# Editing an antibody against a Thermofilaceae CRM domain-containing protein

The starting design is an antibody Fv that sits mainly against a helix of its target, a CRM domain-containing protein from Thermofilaceae.

Target sequence: MRGGSRLRKLLRLPQGFITARTTSQTMSSSVFQRKDVPVVNVGKKGLDEGVIEEINNILESRGIVKVKLLKNFRETYGLSPEEVAVIISQRLGAEILGVRGFVIAFRKRRAA

Starting design: VH: EVQLLESGGGLVQPGGSLRLSCAASGFTDDDRLVMWVRQAPGKGLEWVSGILVAVENPVYADSVKGRFTISRDNSKNTLYLQMNSLRAEDTAVYYCAYKVIEPFDLAIFVIWGQGTMVTVSS VL: DIQMTQSPSTLSASVGDRVTITCRASQSIGAYLAWYQQKPGKAPKLLIYKASSLASGVPSRFSGSGSGTEFTLTISSLQPDDFATYYCQQHYSKYTFGQGTKVEIK

This is the structural model for those sequences.
């Protein structure tokens, strides 16, 4: 099995979005309402290396990013926002702040 | 290797409560996507609820919304399904299942527990 | 919720037959569809994800096709191990299973 220790991080995806009620919602809601957080739109090209690099560059320069899954991405790739959140977190070491609809918020993970 | 073990099933009267557990071994991370799926005797599969554990963002089927709640204990790597106001139609084997996504080739694996039986009857 | 309808509900077939099972969604779900196999007393097993991608360890006689509202699982040459119940599952919005298709020995 490839990807050994990384596979221990992952599991199953529900589909898009009914936003859940949790006590951590206040932190997630705050990031989604802020207009100063950069947004990367993901469309028909999907999660290609260019899109991943753009997200990473914003995380490195700004510390925070929102990723919006456009309709043509959703129709083409069969990846839910939760699935995309896990993929990007694994690829970039980013912390998932939340999922609201088809928008995912990430923060640059602090060094431990 | 990831393994899942459900527990907490049993016999309960209508209106009662049970808490199911899904204990995972081989995980040390909050990046988990988990679902609960049930199957009434002789019937098909029915999705009950799901969660991206990292952000505690649970979703529920309409048939259980307001009665069932997912929670977790990070220190024990265990997810719970709290089932309240149980009805006869909730009688089923309950599975937990974890979806694993390889981040580079995007291959998907689904790991299932063995199931735990919940019987709701007078 | 998105409704998933499978057909047929039951299918009788012999070893070597080509088997086709269809799944229809009540609205477009793009490629957000998986196929599972389940044998009595066992947990389901993932066969196909993203409508057409073969899961690891699944024999190449299984294939999936379709997008939008119409999806097909095909077994090109049925083997004894393939007598089971098959479910489609959408994951576009929540997760909804079809009612299942039981493949029985003729």
């Amino acid at each position: 099995m490839r990807g050994g220790s990384r596979l221990r991080k992952l599991l199953r995806l529900p589909q898009g979005f009914i936003t859940a009620r949790t006590t951590s919602q206040t932190m997630s809601s705050s990031v989604f309402q802020r207009k100063d957080v950069p947004v990367v739109n993901v469309g028909k090209k999907g999660l290609d290396e260019g899109v991943i690099e753009e997200i990473n560059n914003i995380l490195e320069s700004r510390g925070i990013v929102k990723v919006k899954l456009l309709k043509n991405f959703r129709e083409t790739y069969g990846l839910s926002p939760e699935e995309v959140a896990v993929i990007i977190s694994q690829r970039l070491g980013a912390e998932i702040l939340g999922v609201r609809g088809f928008v995912i918020a990430f923060r640059k993970r602090r060094a431990a | 290797e990831v393994q899942l073990l459900e527990s907490g099933g049993g016999l309960v009267q209508p209106g009662g409560s049970l808490r199911l557990s899904c204990a995972a071994s081989g995980f040390t991370d909050d990046d988990r996507l988990v679902m609960w799926v049930r199957q009434a005797p002789g019937k098909g599969l029915e999705w009950v609820s799901g969660i991206l554990v990292a952000v505690e963002n649970p979703v529920y089927a309409d048939s259980v919304k307001g009665r069932f709640t997912i929670s977790r204990d990070n220190s024990k790597n265990t997810l719970y399904l709290q089932m309240n106001s149980l009805r006869a139609e909730d009688t089923a084997v309950y599975y937990c299942a974890y979806k694993v996504i390889e981040p580079f080739d995007l291959a998907i694996f689904v790991i299932w527990g063995q199931g735990t039986m919940v019987t709701v009857s007078s | 919720d998105i409704q998933m309808t499978q057909s047929p509900s039951t299918l009788s077939a012999s070893v070597g037959d080509r088997v086709t099972i269809t799944c229809r969604a009540s609205q477009s779900i793009g490629a957000y569809l998986a196929w599972y196999q389940q044998k009595p007393g066992k947990a389901p097993k993932l066969l196909i994800y993203k409508a057409s991608s073969l899961a690891s360890g699944v024999p190449s006689r299984f294939s999936g096709s379709g997008s939008g509202t119409e999806f097909t699982l095909t077994i090109s040459s049925l083997q004894p191990d393939d007598f089971a119940t098959y479910y489609c599952q959408q994951h576009y919005s929540k997760y909804t299973f079809g009612q299942g298709t039981k493949v029985e020995i003729k």

Residues are numbered sequentially along each chain, not by an antibody scheme. All structures and effects on binding described here are computed predictions, with no laboratory measurement behind them.

Along the helix, heavy-chain Leu33 covers target Glu82, Glu83 and Val86, while heavy-chain Lys99 forms a salt bridge with Glu83. Heavy-chain Ile101 and Leu106 meet target Ile87, and heavy-chain Pro103 and Phe104 reach target Arg91. On the flanks, heavy-chain Val55 rests on a target strand at Ile96 and Gly98, and light-chain Tyr32 lies over the target loop from Gly78 to Ser80.

## Variant 1

Problem: What happens with heavy-chain N57S/P103R?

Solution: The variant underperforms the starting design in silico and is dropped. In CDR-H3, Pro103 fits against target Gln90 and Arg91, whereas arginine only grazes Arg91, possibly because like charges repel. The pose shifts, and heavy-chain Phe104 loses Arg91. Position 57 in CDR-H2 makes little contact either way, though its edit may contribute.

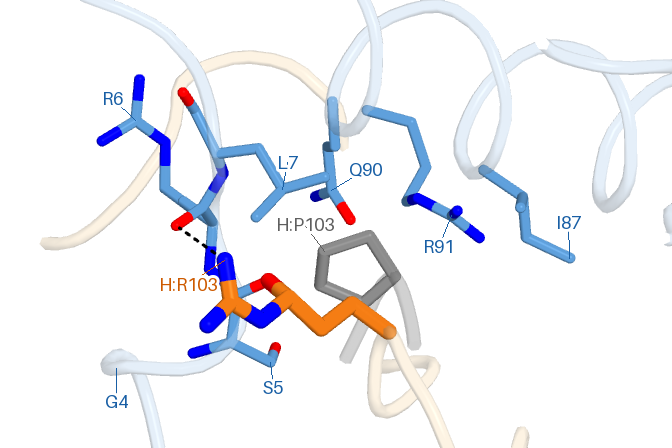
Heavy-chain P103R, with the old side chain gray, the new one orange, and target residues including Ile87, Gln90 and Arg91 blue. Here and below, any dashes link polar atoms that lie close in one sampled model; the discussion ignores those that don't recur across predictions.

## Variant 2

Problem: How does light-chain Q90R, in CDR-L3, fare?

Solution: It underperforms the start by a wide margin in silico. The glutamine has no lasting target contact, yet with arginine the antibody cannot be placed reliably. Contacts do not explain this; perhaps glutamine supports the loop's shape.

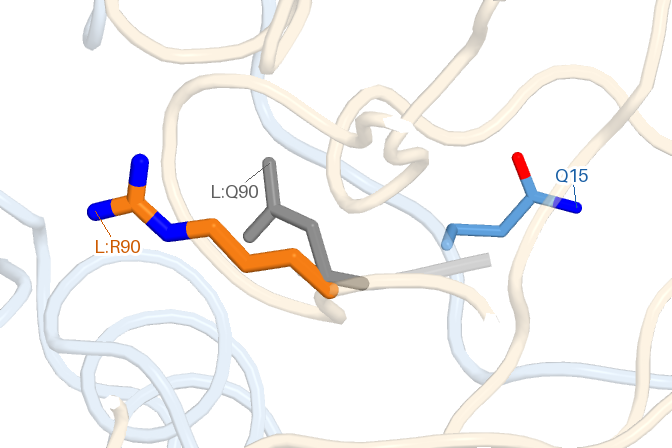
Light-chain Q90R, shown with target Gln15.

## Variant 3

Problem: What is the effect of heavy-chain T28E/K99V?

Solution: In silico, the pair underperforms the start, and its pose is uncertain. Valine cannot reproduce the salt bridge from CDR-H3 Lys99 to target Glu83. That is a plausible cause, since Thr28 in CDR-H1 has no stable contact to lose, but neither edit is tested alone.

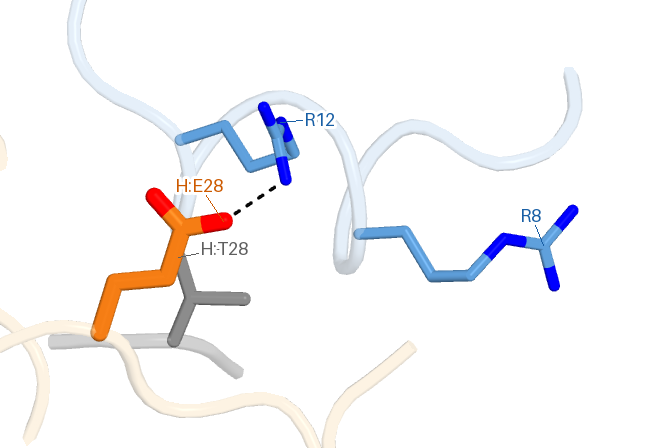
Heavy-chain T28E, shown with target Arg8 and Arg12.

## Variant 4

Problem: How does the design respond to heavy-chain V100Y/P103H?

Solution: It greatly underperforms the start in silico, with no dependable pose. Val100 originally touches target Leu7, and Pro103 meets target Gln90 and Arg91. Bulkier rings may fit poorly here, and losing proline may loosen CDR-H3.

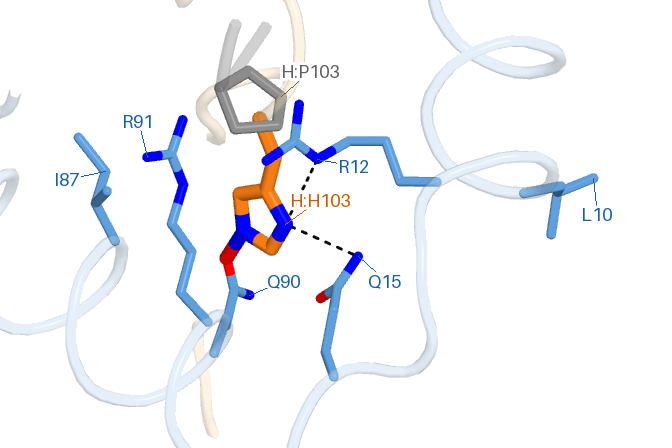
Heavy-chain P103H, with target residues including Ile87, Gln90 and Arg91.

## Variant 5

Problem: What follows from heavy-chain L33N/V55Y?

Solution: This variant also underperforms the start severely in silico, and no clear pose emerges. In CDR-H1, polar asparagine replaces the leucine covering target Glu82, Glu83 and Val86. In CDR-H2, tyrosine replaces the compact valine against target Ile96 and Gly98. Lost nonpolar contact, crowding at the strand, or both could be responsible.

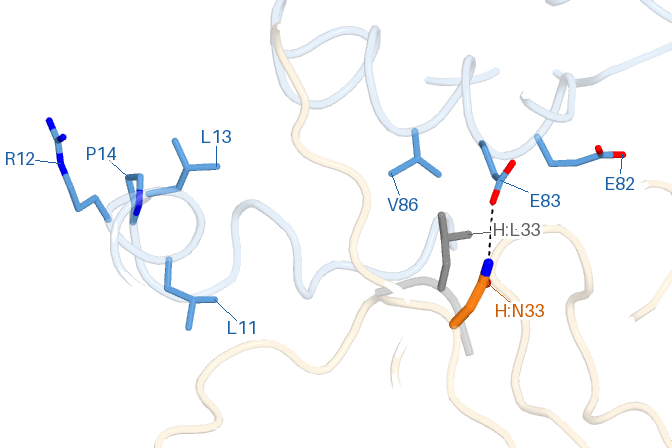
Heavy-chain L33N, with target residues including Glu82, Glu83 and Val86.

## Variant 6

Problem: What about heavy-chain N57R with light-chain Y95F?

Solution: The combination strongly underperforms in silico, leaving the start as the best design so far. Heavy-chain Asn57 only brushes target Glu82 and Val99, and light-chain Tyr95 in CDR-L3 has no consistent target partner. These sparse contacts do not explain why the variant's placement becomes unreliable.

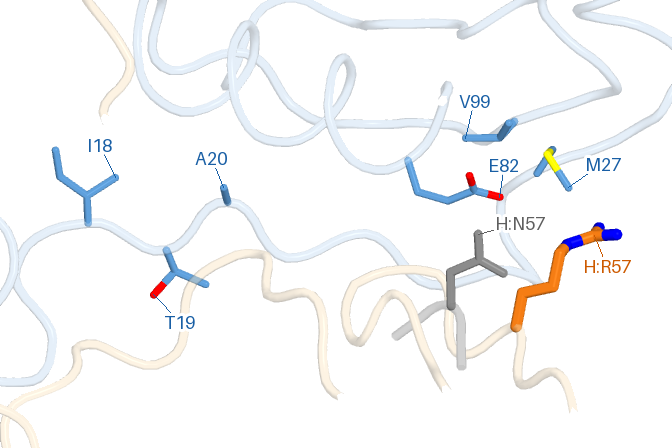
Heavy-chain N57R, with target residues including Glu82 and Val99.

## Variant 7

Problem: Where does heavy-chain F104Y/A107S lead?

Solution: It outperforms the start in silico, and both CDR-H3 edits are carried forward. Tyr104 lies against target Arg91 as phenylalanine does, while position 107 still has no regular target contact. Each edit adds a hydroxyl group and the pose shifts, but no new contact accounts for the gain.

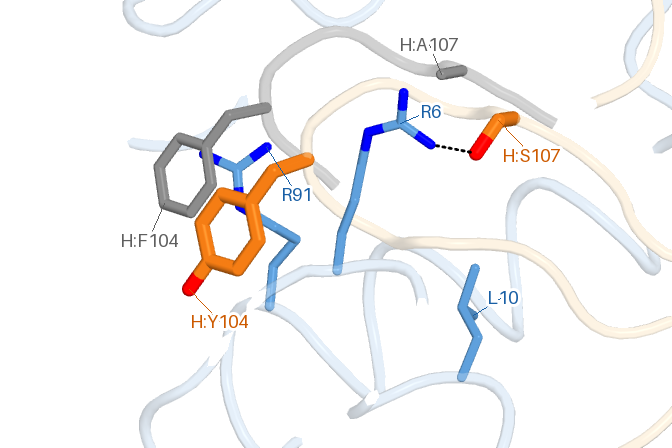
Heavy-chain F104Y/A107S, shown with target Arg6, Leu10 and Arg91.

## Variant 8

Problem: What comes of heavy-chain L33D with light-chain Y32K?

Solution: In silico, it heavily underperforms the best design so far. The antibody adopts a different pose: heavy-chain position 33 leaves target Glu82 and Glu83 for a salt bridge with Arg91. Light-chain position 32 abandons its loop, including a hydrogen bond to the target Leu79 backbone, for target Asn56, Arg91 and Leu92. Repulsion between aspartate and the glutamates may drive the move. New polar contacts alone do not make a better design.

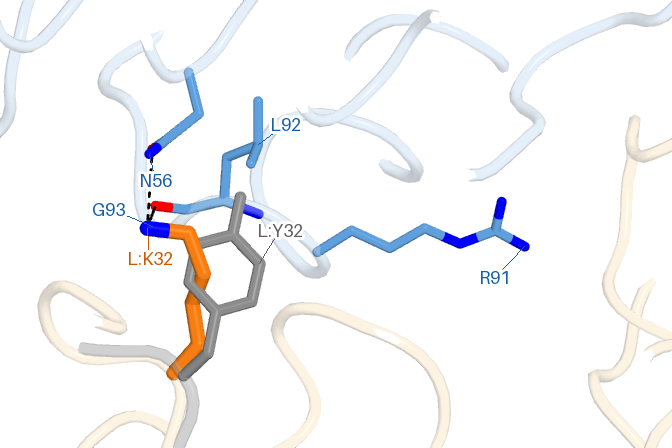
Light-chain Y32K, with the old binder overlaid on the new pose near target Asn56, Arg91 and Leu92.

## Variant 9

Problem: How does light-chain G30D/Y32I, in CDR-L1, compare?

Solution: This pair outperforms the best design so far in silico and is kept. Where glycine merely skims target Glu75, Asp30 forms salt bridges with target Lys71 and Arg74, although it sits near the like charge of Glu75. As the pose shifts, Ile32 gives up tyrosine's contact with target Arg74 and hydrogen bond to Leu79, but still covers Gly78 to Ser80 and gains target Phe102. Charge pairing and nonpolar contact may both help; their shares are unknown.

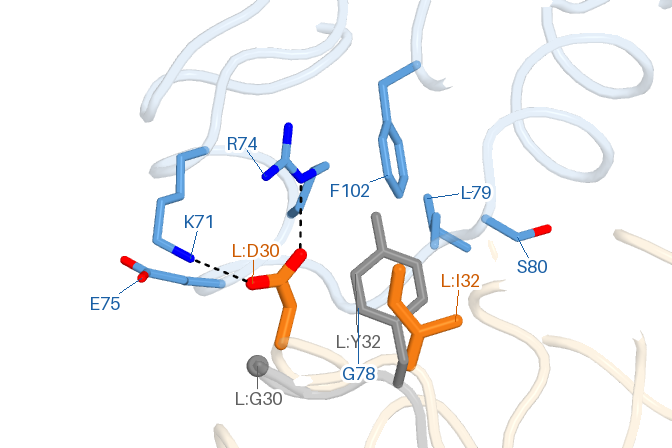
Light-chain G30D/Y32I, with target residues including Lys71, Arg74, Glu75, Leu79 and Phe102.

## Variant 10

Problem: What does heavy-chain L33H/I101G do?

Solution: It underperforms the best design so far by a large margin in silico, leaving the pose in doubt. Leu33 and Ile101 together cover target Glu82, Glu83, Val86 and Ile87. Histidine is more polar and glycine has no side chain, so the edits probably strip much of the nonpolar cover from this helix.

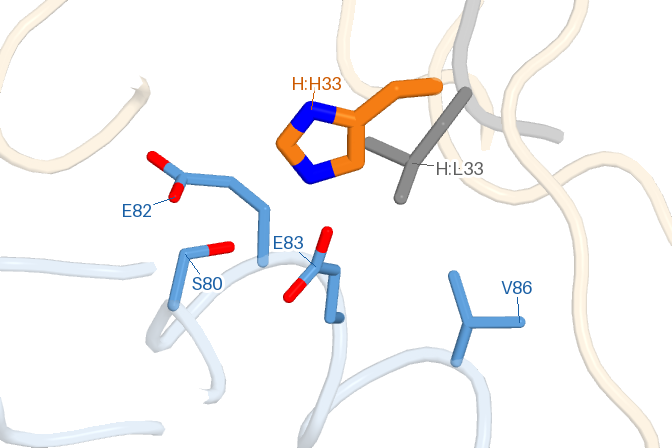
Heavy-chain L33H, overlaid on the earlier pose beside target Ser80, Glu82, Glu83 and Val86.

## Variant 11

Problem: How do heavy-chain K99N and light-chain I32Q fare together?

Solution: Against the best design so far, they underperform sharply in silico and yield no trustworthy pose. Neutral asparagine cannot keep the salt bridge to target Glu83, and glutamine brings a polar amide to the site facing target Leu79 and Phe102. Either could explain the decline.

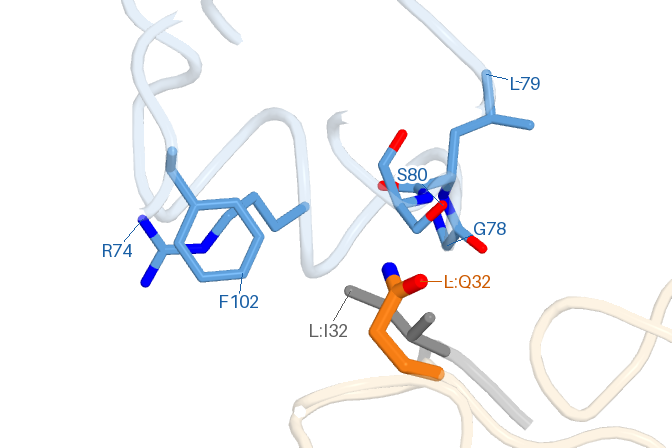
Light-chain I32Q, overlaid on the earlier pose with target residues including Leu79 and Phe102.

## Variant 12

Problem: What results from heavy-chain F109S alone?

Solution: The edit outperforms the best design so far in silico and is carried forward. Neither side chain at this CDR-H3 position touches the target consistently, so contacts offer no explanation. The pose shifts, suggesting an indirect effect through the loop's shape.

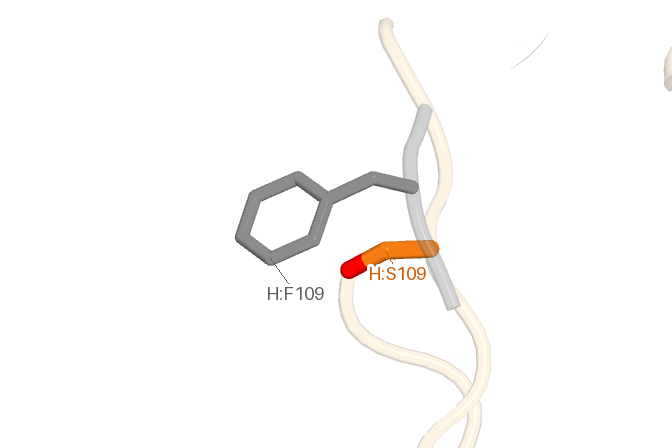
Heavy-chain F109S, with no target residue near enough to draw.

## Variant 13

Problem: How does heavy-chain D30S/R32N, in CDR-H1, turn out?

Solution: It roughly matches the best design so far in silico and is not adopted. The pose shifts, and position 30 trades a glancing contact with target Arg109 for a hydrogen bond to target Arg12, with no evident net benefit. Position 32 lacks a stable target contact in both designs.

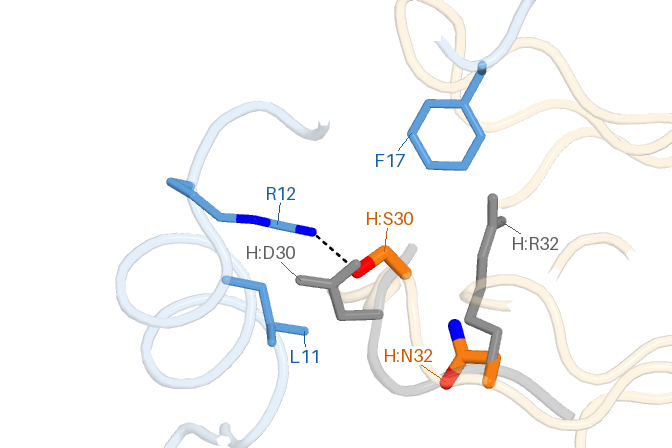
Heavy-chain D30S/R32N, with the old binder overlaid on the new pose near target Leu11, Arg12 and Phe17.

## Variant 14

Problem: What should we expect from heavy-chain D31N/N57K?

Solution: In silico it is about level with the best design so far, which stays in place. In CDR-H1, Asp31 rests on target Gln90, whereas asparagine hydrogen-bonds to target Ser89, perhaps an even exchange. Heavy-chain Lys57 gains only a faint contact with target Gln25.

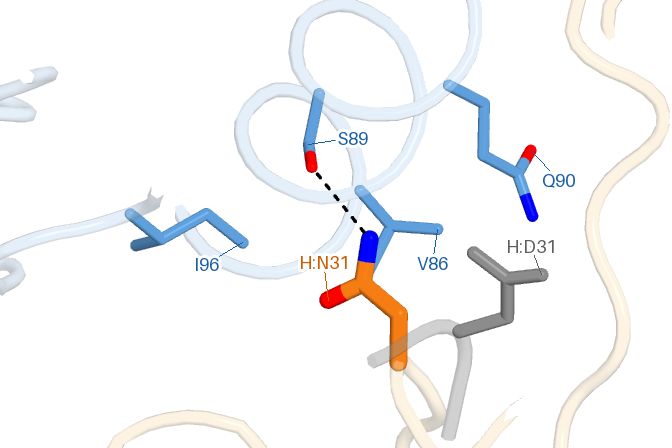
Heavy-chain D31N, shown with target Val86, Ser89, Gln90 and Ile96.

## Variant 15

Problem: And how does heavy-chain N57K/E102D compare?

Solution: The variant performs much like the best design so far in silico, and neither edit is kept. Neither position engages the target steadily before or after, which fits the lack of change.

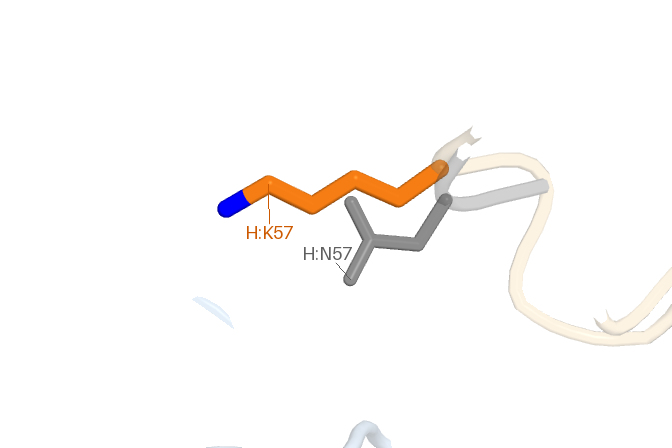
Heavy-chain N57K, with the old binder overlaid on the new pose and no target residue near enough to draw.

## Variant 16

Problem: What happens when heavy-chain A54G joins light-chain I32V?

Solution: The pair underperforms the best design so far in silico and is discarded. The shorter valine still covers target Gly78 to Ser80 but misses Phe102, while position 54 in CDR-H2 only grazes target Ile96 either way. Elsewhere, heavy-chain Val55 loses target Gly98, light-chain Asp30 loses its salt bridge to target Lys71, and light-chain Ala31 loses target Glu75. Isoleucine's extra reach may matter, as may the flexibility glycine introduces.

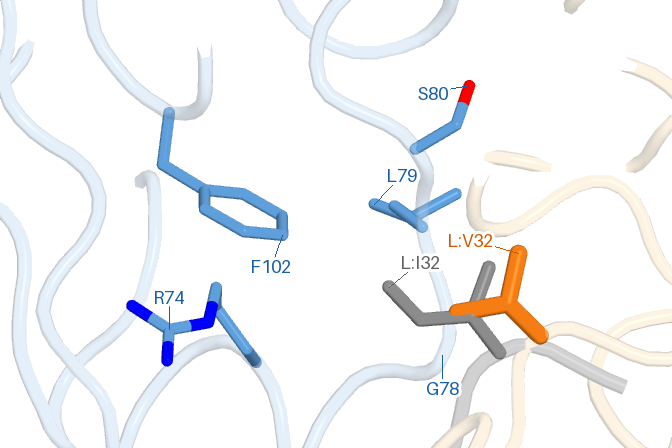
Light-chain I32V, shown with target Arg74, Gly78, Leu79, Ser80 and Phe102.

## The resulting design and its lessons

Variant 12 is the best overall and far outperforms the start in silico, with a confidently predicted interface. It carries heavy-chain F104Y/A107S/F109S and light-chain G30D/Y32I.

Final design: VH: EVQLLESGGGLVQPGGSLRLSCAASGFTDDDRLVMWVRQAPGKGLEWVSGILVAVENPVYADSVKGRFTISRDNSKNTLYLQMNSLRAEDTAVYYCAYKVIEPYDLSISVIWGQGTMVTVSS VL: DIQMTQSPSTLSASVGDRVTITCRASQSIDAILAWYQQKPGKAPKLLIYKASSLASGVPSRFSGSGSGTEFTLTISSLQPDDFATYYCQQHYSKYTFGQGTKVEIK

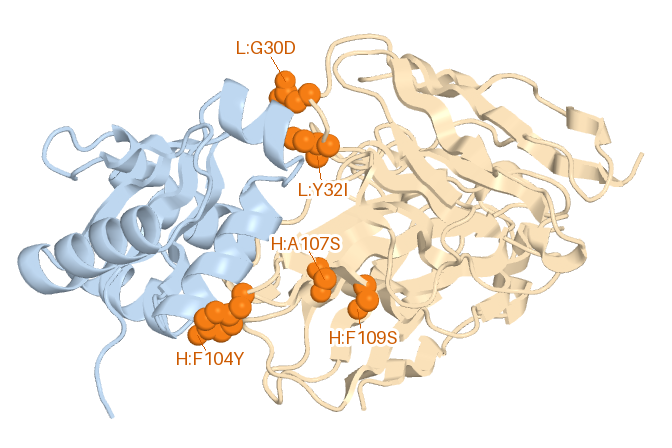
The whole final complex, with the target pale blue, the binder pale orange, and side chains that differ from the start as orange spheres.

Most edits come in pairs, so preferences at single positions are inferences. On the target helix from Glu82 to Arg91, the predictions favor nonpolar cover from heavy-chain Leu33, Ile101 and Leu106, with a positive charge at heavy-chain Lys99 facing Glu83. At target Arg91, they favor heavy-chain Pro103 followed by an aromatic residue. Compact heavy-chain Val55 suits the neighboring strand.

On the light chain, the predictions favor an acidic residue at position 30, facing target Lys71 and Arg74, and a nonpolar one at position 32 long enough to reach target Phe102. Away from direct contact, they prefer serine to phenylalanine at heavy-chain position 109 and glutamine to arginine at light-chain position 90. They argue against polar or charged replacements for heavy-chain Leu33 or light-chain Ile32, neutralizing heavy-chain Lys99, and giving up heavy-chain Pro103.